# Substitutions in a minibinder against a Planctomycetota DDT domain-containing protein

The target was a DDT domain-containing protein from Planctomycetota, possibly a single domain of it.

Target sequence: MSSEPSIYEIAQQTRYPVDAFIFIQRGLDFTVRRIHGDVPKDLDPEDDSTNRHVSGQELCEGLREFAISQYGLMARTVLRRFKIYATEDFGHLVFAMVDAGAMRKTEEDSIADFVDVYDFSDAFGSELQLSQ

Starting binder, a 78-residue minibinder: NKTREELLAEAKELLKDKEAFYAMTDGEKIKLLQKILQLLYGALNKKERKELDRELDKAEDFDEDFDKMVEFYEKVTQ

Co-folded model of the target and the binder:
């Protein structure tokens, strides 16, 4: 008797396609590993006693880097096909998963942390990606 | 380092067959568009890249992305 909805069921309750949720899950994993390093091999997956939390701003920055690593110069275009136009959309996706029990947050996480963290035309534009 | 002319010649080869592009899967389209954009952005100056970005913002699917890249290529090479 499973009580946890699948990501497909979560997506059906939102305006976002399943691929948007998959992107967020993969990008969160990327971000956590980027900030906190790889998961220690002795860590119990059910007992996450280490502080591996990332803030909304840290997640938004990690998702930017992840999208570029996956799609390069097409990152913004692919995100638009996922119905993700601004950093607030990342927040909507995260909180949809939190509300469904598929993701955990700290007590101080809020959707406001995702509003206007960066402008997609700047963050994914050719000038920033080509300047590195 | 490749020149503007060399990069545009490579982009031309990838842009020449619309029907082949339209028949691709989305994954194939994304990979090809990424390669075309890398060539175009490498060849274009800052003003031209901004113009291309503005045109691509109007596209509603990957086929329109491709069509706009073709149109922009033709504009900058005439």
């Amino acid at each position: 008797m499973s009580s946890e909805p699948s990501i497909y069921e979560i997506a059906q309750q939102t305006r976002y396609p399943v691929d948007a949720f998959i992107f967020i899950q993969r990008g969160l994993d990327f971000t956590v590993r980027r900030i906190h390093g790889d998961v220690p091999k002795d860590l119990d997956p059910e007992d996450d006693s280490t502080n591996r939390h990332v803030s909304g701003q840290e997640l938004c920055e990690g998702l930017r880097e992840f999208a570029i690593s996956q799609y390069g110069l097409m990152a913004r275009t692919v995100l638009r096909r996922f119905k993700i136009y601004a950093t607030e959309d990342f927040g909507h996706l995260v909180f949809a998963m939190v509300d469904a029990g598929a993701m955990r947050k700290t007590e101080e996480d809020s959707i406001a942390d995702f509003v206007d963290v960066y402008d997609f035309s700047d963050a994914f534009g050719s000038e920033l990606q080509l300047s590195q | 380092n490749k020149t503007r002319e060399e990069l545009l010649a490579e982009a031309k080869e990838l842009l020449k067959d619309k029907e082949a592009f339209y028949a691709m899967t989305d994954g194939e389209k994304i990979k090809l568009l990424q390669k075309i954009l890398q060539l175009l952005y490498g060849a274009l100056n800052k003003k031209e890249r901004k113009e291309l970005d503005r045109e691509l913002d109007k596209a509603e699917d990957f086929d329109e992305d491709f069509d706009k890249m073709v149109e922009f290529y033709e504009k900058v090479t005439q």

All structures and outcomes here were predicted by computation, and none was measured.

## 1. K46G

With K46G on the binder, predicted binding fell below that of the reference, meaning the best design so far, here the starting binder. Lys46, in binder helix 4, had rested against the target's Glu127. The variant could not be placed confidently on the target, so its contacts were unknown. Glycine may have both removed that contact and loosened the helix.

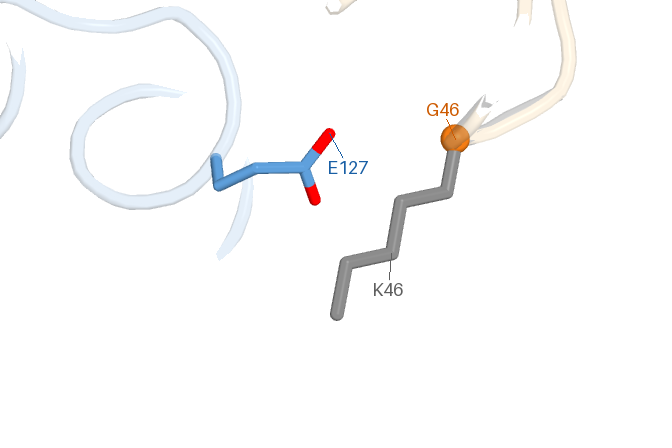
K46G near Glu127, with the variant laid onto the earlier pose, the old side chain gray, the new residue orange and target residues blue. In every panel, a dashed line is a polar contact in that particular model; the discussion ignores those that don't recur across predictions.

## 2. Q34S + K50E

Q34S + K50E likely made the binder neither tighter nor looser than the reference. In binder helix 3, Gln34 had grazed the target from Gln70 to Met74, while the shorter serine sat against Met74. Binder position 50 had no persistent contact as lysine or glutamate, which may explain why reversing its charge was tolerated. Neither substitution was kept.

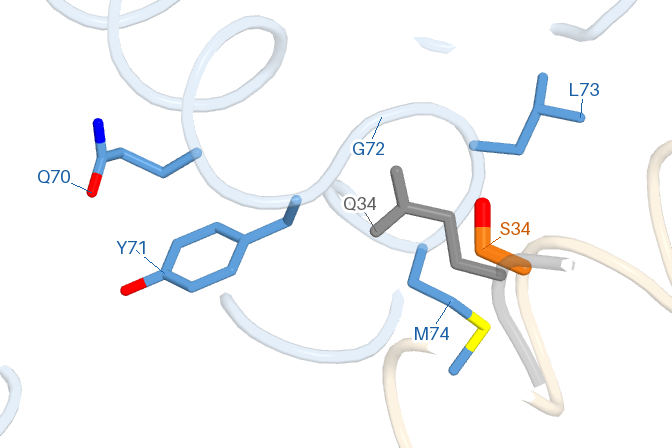
Q34S beside target residues Gln70 to Met74.

## 3. F62Y

Adding F62Y to the binder was expected to tighten binding. Phe62, in binder helix 5, had lain against the target's Met74, Val78 and Arg81. Tyrosine preserved those contacts and reached Thr77 as well. Its hydroxyl probably extended the ring's coverage of this partly polar helix face, although no new hydrogen bond appeared. This design became the reference.

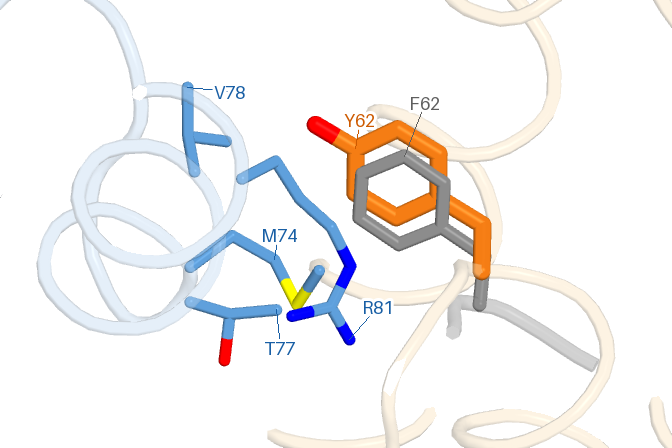
F62Y with the target's Met74, Thr77, Val78 and Arg81.

## 4. A59D + Y62R

In the A59D + Y62R variant, predicted recognition of the target was far poorer than in the reference. Ala59, in a binder loop, had only brushed the target's Arg80 and Arg81, while Tyr62 had covered the neighboring helix face. No reliable complex emerged. Replacing an aromatic ring with a positive charge near Arg81 was a plausible cause, but the aspartate's share could not be separated.

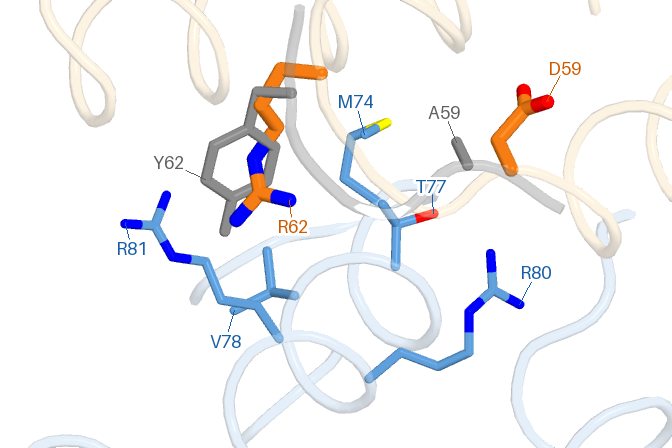
Y62R and A59D with the target's Met74, Thr77, Val78, Arg80 and Arg81.

## 5. K50Y

Introducing K50Y into the binder left its predicted affinity about the same as the reference's. Lys50, in binder helix 4, had made only fleeting contact with the target's Glu127, and tyrosine found no lasting partner. As in design 2, this position appeared to contribute little, and lysine stayed.

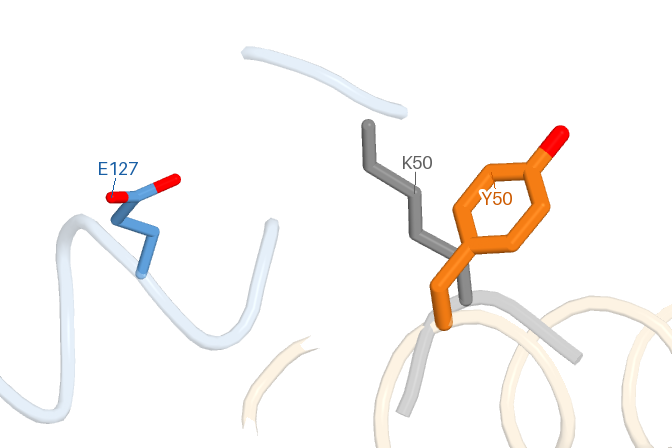
K50Y near the target's Glu127.

## 6. Y62Q

The computed verdict on Y62Q was detrimental relative to the reference. Glutamine gave up the tyrosine's contacts with the target's Met74, Thr77 and Val78 and only skimmed Arg81. The binder's Ile30 also came away from Val78. A flexible polar side chain apparently could not replace the broad ring, and the damage spread to another helix.

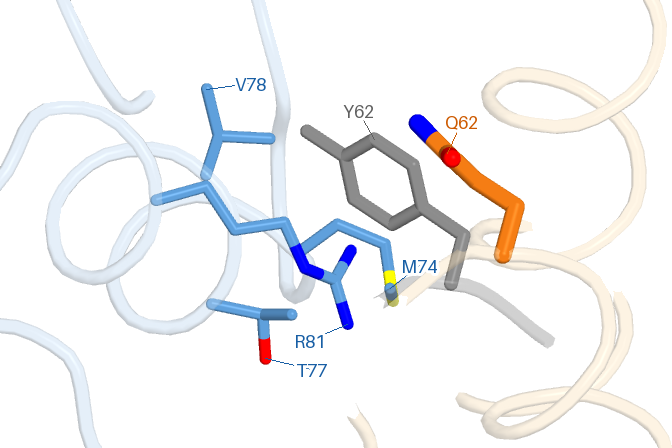
Y62Q with the target's Met74, Thr77, Val78 and Arg81.

## 7. Y41S + D61N

With Y41S + D61N on the binder, predicted binding dropped below the reference. Tyr41, in binder helix 3, had spanned the target's Leu73, Ser126 and Leu130, whereas serine held none of them. In the binder loop, Asn61 lacked the backbone hydrogen bond that Asp61 had made to the target's Arg81. The binder's Asp57 also lost its backbone bond to the target's Arg80. Either the missing ring or the disturbed loop could have been responsible.

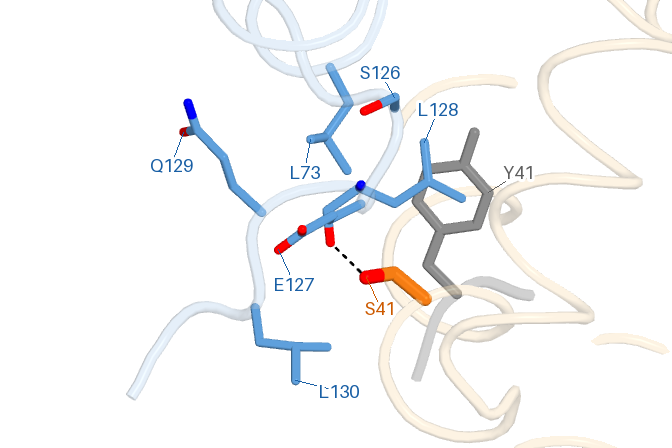
Y41S with the target's Leu73 and Ser126 to Leu130.

## 8. L37F + Y62L

L37F + Y62L likely made a much looser binder than the reference. In binder helix 3, Phe37 touched the target's Leu73 and Met74 as leucine had. Leu62, however, retained only Arg81, leaving Met74, Thr77 and Val78. A new contact from the binder's Met69 to Met74 did not make up the difference. The contacts pointed toward position 62, though crowding by Phe37 could not be excluded.

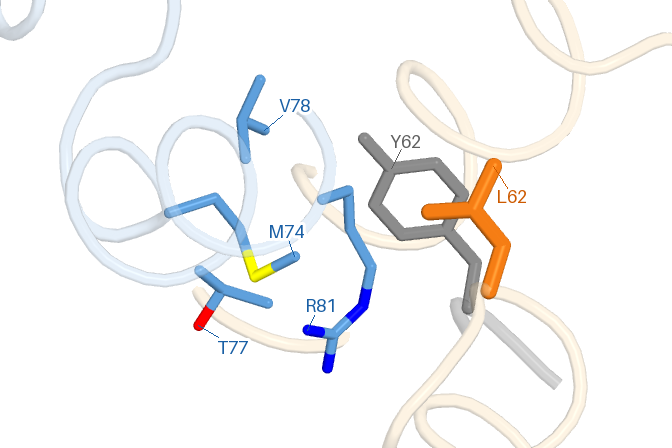
Y62L with the target's Met74, Thr77, Val78 and Arg81.

## 9. R49K

Adding R49K to the binder was expected to weaken binding relative to the reference. Arg49, in binder helix 4, had leaned on the target's Leu130, whereas lysine lay against Ser126. Elsewhere, the binder's Leu37, Tyr41 and Asp57 lost their respective contacts with the target's Met74, Leu130 and Arg80. Since the charge was conserved, arginine's reach and flat guanidinium group probably mattered.

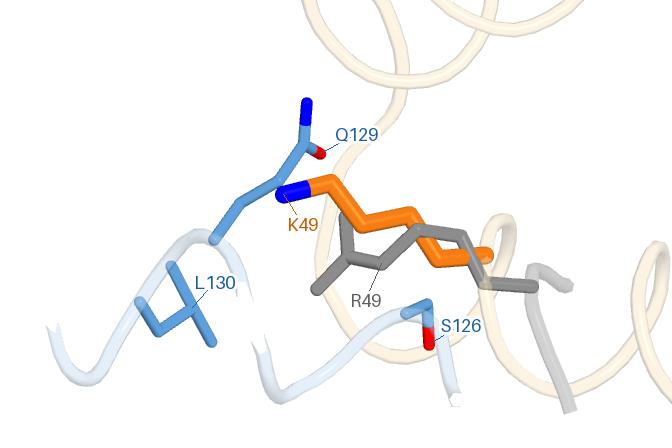
R49K with the target's Ser126, Gln129 and Leu130.

## 10. D65Q

In the D65Q variant, modelled recognition of the target was far poorer than in the reference. Asp65, in binder helix 5, had formed a salt bridge with the target's Arg81. Neutral glutamine instead touched and hydrogen-bonded to Thr77. The binder's Asp61 lost its backbone bond to Arg81, while its Leu37 left the target's Met74 and its Tyr41 left Leu130. Removing Arg81's charge partner may have unsettled the wider interface.

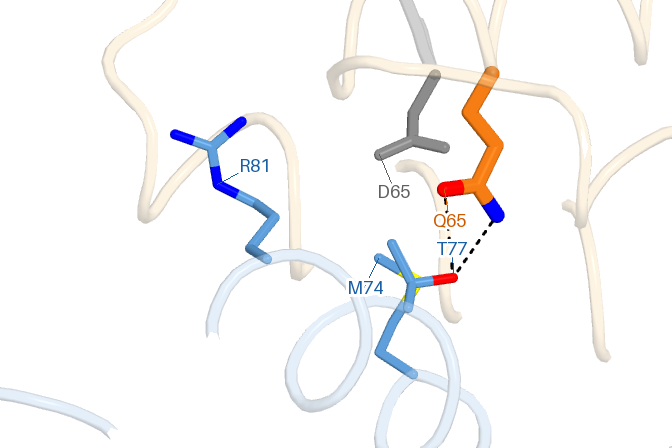
D65Q with the target's Met74, Thr77 and Arg81.

## 11. L33M + D57E

Introducing L33M + D57E into the binder raised its predicted affinity above the reference's. Met33, in binder helix 3, met the target's Met74 just as leucine had. In helix 4, Glu57 kept aspartate's salt bridge to the target's Arg76 and also lay along that side chain, though the backbone bond to Arg80 was absent. The binder's backbone bond to Arg81 moved from Asp61 to Ala59. Both longer side chains may have fitted more closely, but neither could be credited alone. This design became the reference.

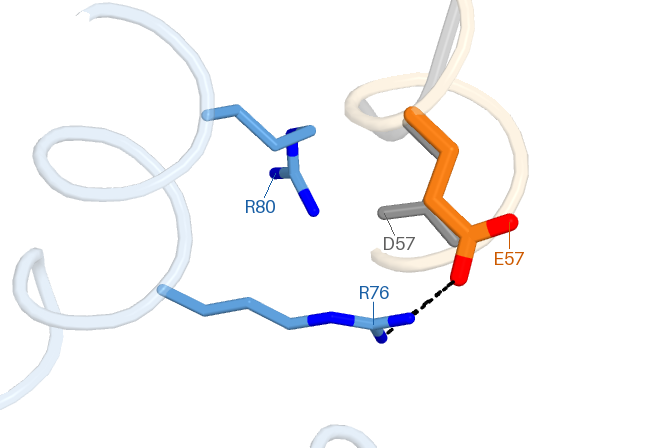
D57E with the target's Arg76 and Arg80.

## 12. Q38M

The computed verdict on Q38M was inconsequential relative to the reference. Glutamine and methionine at this position in binder helix 3 both rested on the target's Leu73. The greasier side chain found no additional partner, and Gln38 stayed.

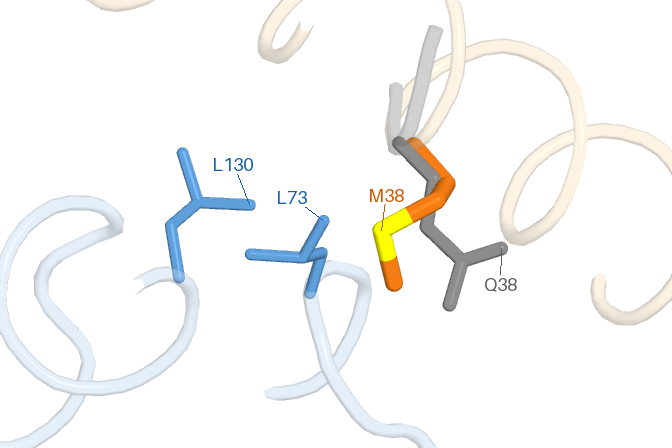
Q38M with the target's Leu73 and Leu130.

## 13. L56R

With L56R on the binder, predicted binding rose above the reference. Leu56, in binder helix 4, had been in marginal contact with the target's Arg80 and Arg81. Arginine, a long hydrogen-bond donor, reached the backbone of the target's Leu73.

Other contacts rearranged. The target's Arg81 took the binder's Asp26 as its salt-bridge partner in place of Asp65 and lost its bond to the binder's Ala59. The binder's Asp53 gained a hydrogen bond to the backbone of the target's Ser126, and its Arg49 traded a salt bridge with Glu127 for contact with Leu130. The benefit may have come from this resettling as well as from the arginine's own bond. This design became the reference.

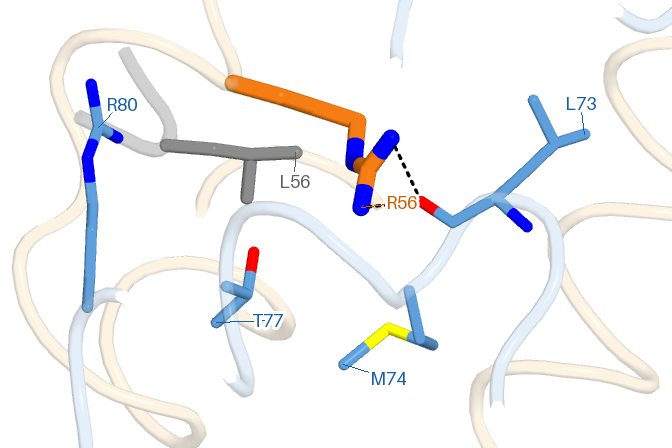
L56R with the target's Leu73, Met74, Thr77 and Arg80.

## 14. D53N + E57W

D53N + E57W likely made the binder looser than the reference. In binder helix 4, Asn53 still touched the target's Ser126 but lacked aspartate's hydrogen bonds to it. Trp57 lay against the target's Arg76, Phe120 and Ser121, giving up glutamate's salt bridge to Arg76 and its bonds to Arg80 and Ser121. The binder's Glu60 gained a salt bridge with Arg80, while its Arg49 left the target's Leu130. The added bulk seemed a poor exchange for the polar contacts of the two acids.

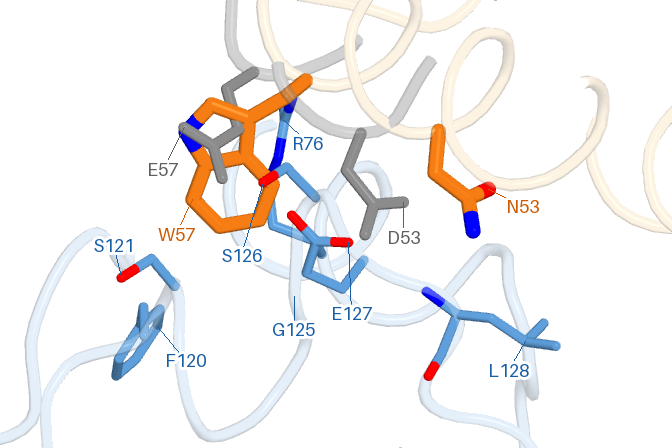
E57W and D53N with the target's Arg76, Phe120, Ser121 and Gly125 to Leu128.

## 15. E57D

Adding E57D to the binder was expected to leave binding no different from the reference. Aspartate kept the contact and salt bridge with the target's Arg76 and the backbone bond to Arg80, losing only the hydrogen bond to Ser121. Charge therefore seemed more important than length here, a further reason not to credit glutamate alone for design 11. Glu57 stayed.

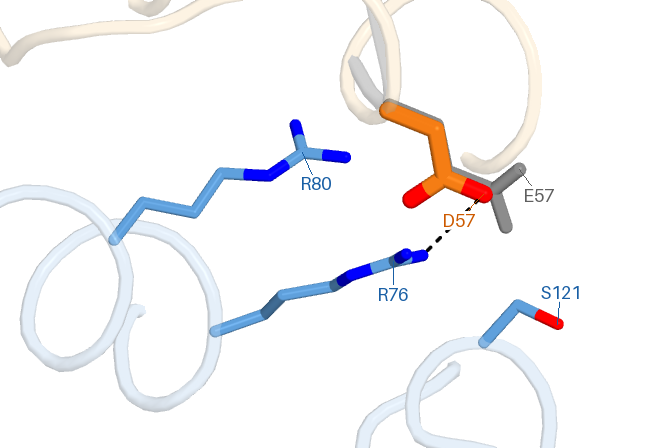
E57D with the target's Arg76, Arg80 and Ser121.

## 16. D26L

In the D26L variant, predicted recognition of the target was poorer than in the reference. Asp26, in binder helix 3, had formed a salt bridge with the target's Arg81, which leucine merely grazed. The binder's Ile30 also lost the target's Val78. As in design 10, removing Arg81's current acidic partner appeared costly.

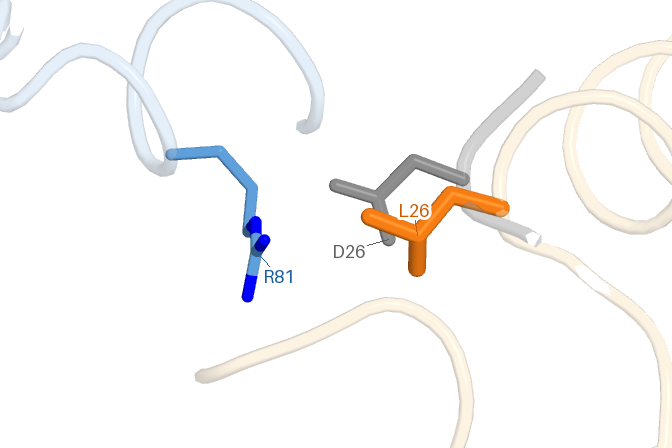
D26L with the target's Arg81.

## 17. R56Y + E57T

Introducing R56Y + E57T into the binder sharply lowered its predicted affinity relative to the reference. Tyr56 touched the target's Met74 and Thr77 and hydrogen-bonded to Thr77, but lacked arginine's bond to the Leu73 backbone. Thr57 kept only the backbone bond to the target's Arg80, losing Arg76 and Ser121. The binder's Asp26 also lost its salt bridge to Arg81, and its Asp53 lost its backbone-directed bond and close contact with Ser126. The polar network seemed to have unravelled, though neither substitution could be singled out.

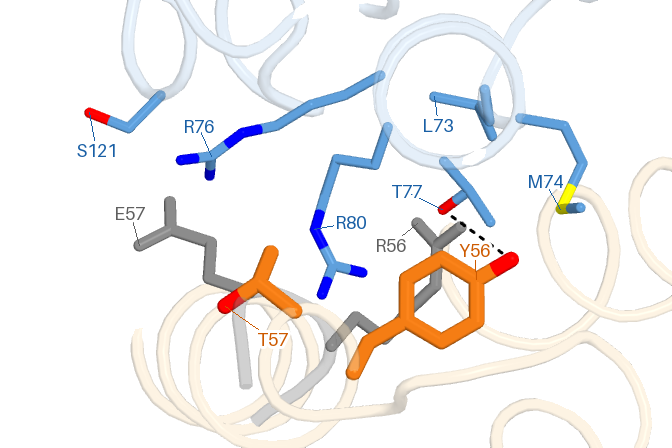
R56Y and E57T with the target's Leu73, Met74, Arg76, Thr77, Arg80 and Ser121.

## The best design

Design 13 was the best overall. It carried L33M + L56R + D57E + F62Y and was predicted to bind far better than the starting binder, with a confidently modelled interface.

Final sequence: NKTREELLAEAKELLKDKEAFYAMTDGEKIKLMQKILQLLYGALNKKERKELDREREKAEDYDEDFDKMVEFYEKVTQ

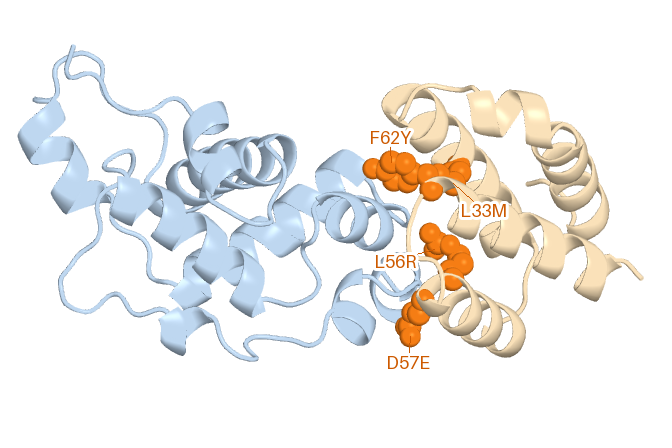
The whole final complex, with the target pale blue, the binder pale orange and side chains that differ from the start as orange spheres.

## What the predictions favored on this target

The predictions favored nonpolar cover over the target's Leu73, Met74, Val78 and Leu130, supplied by the binder's Ile30, Met33, Leu37, Tyr41 and Tyr62. Position 62 did best with an aromatic ring, tyrosine ahead of phenylalanine. Arginine was preferred at binder position 49, against Leu130, and at 56, where it bonded to the Leu73 backbone.

The target's arginines were best met with acids: glutamate or aspartate at binder position 57 for Arg76, and aspartate at 26 or 65 for Arg81. In the final model, the binder's Asp26 held Arg81 while its Asp65 bonded to the target's Thr77, and its Asp53 bonded to the target's Ser126. Binder positions 34, 38 and 50 tolerated the replacements tried, although Gln34 ultimately bonded to the backbone of the target's Tyr71.

The predictions argued against glycine at binder position 46, lysine at 49, nonaromatic residues at 62 and removal of Arg81's acidic partner. On the weaker evidence of paired substitutions, they also disfavored shrinking the binder's Tyr41 or neutralizing its acids at 53 and 57.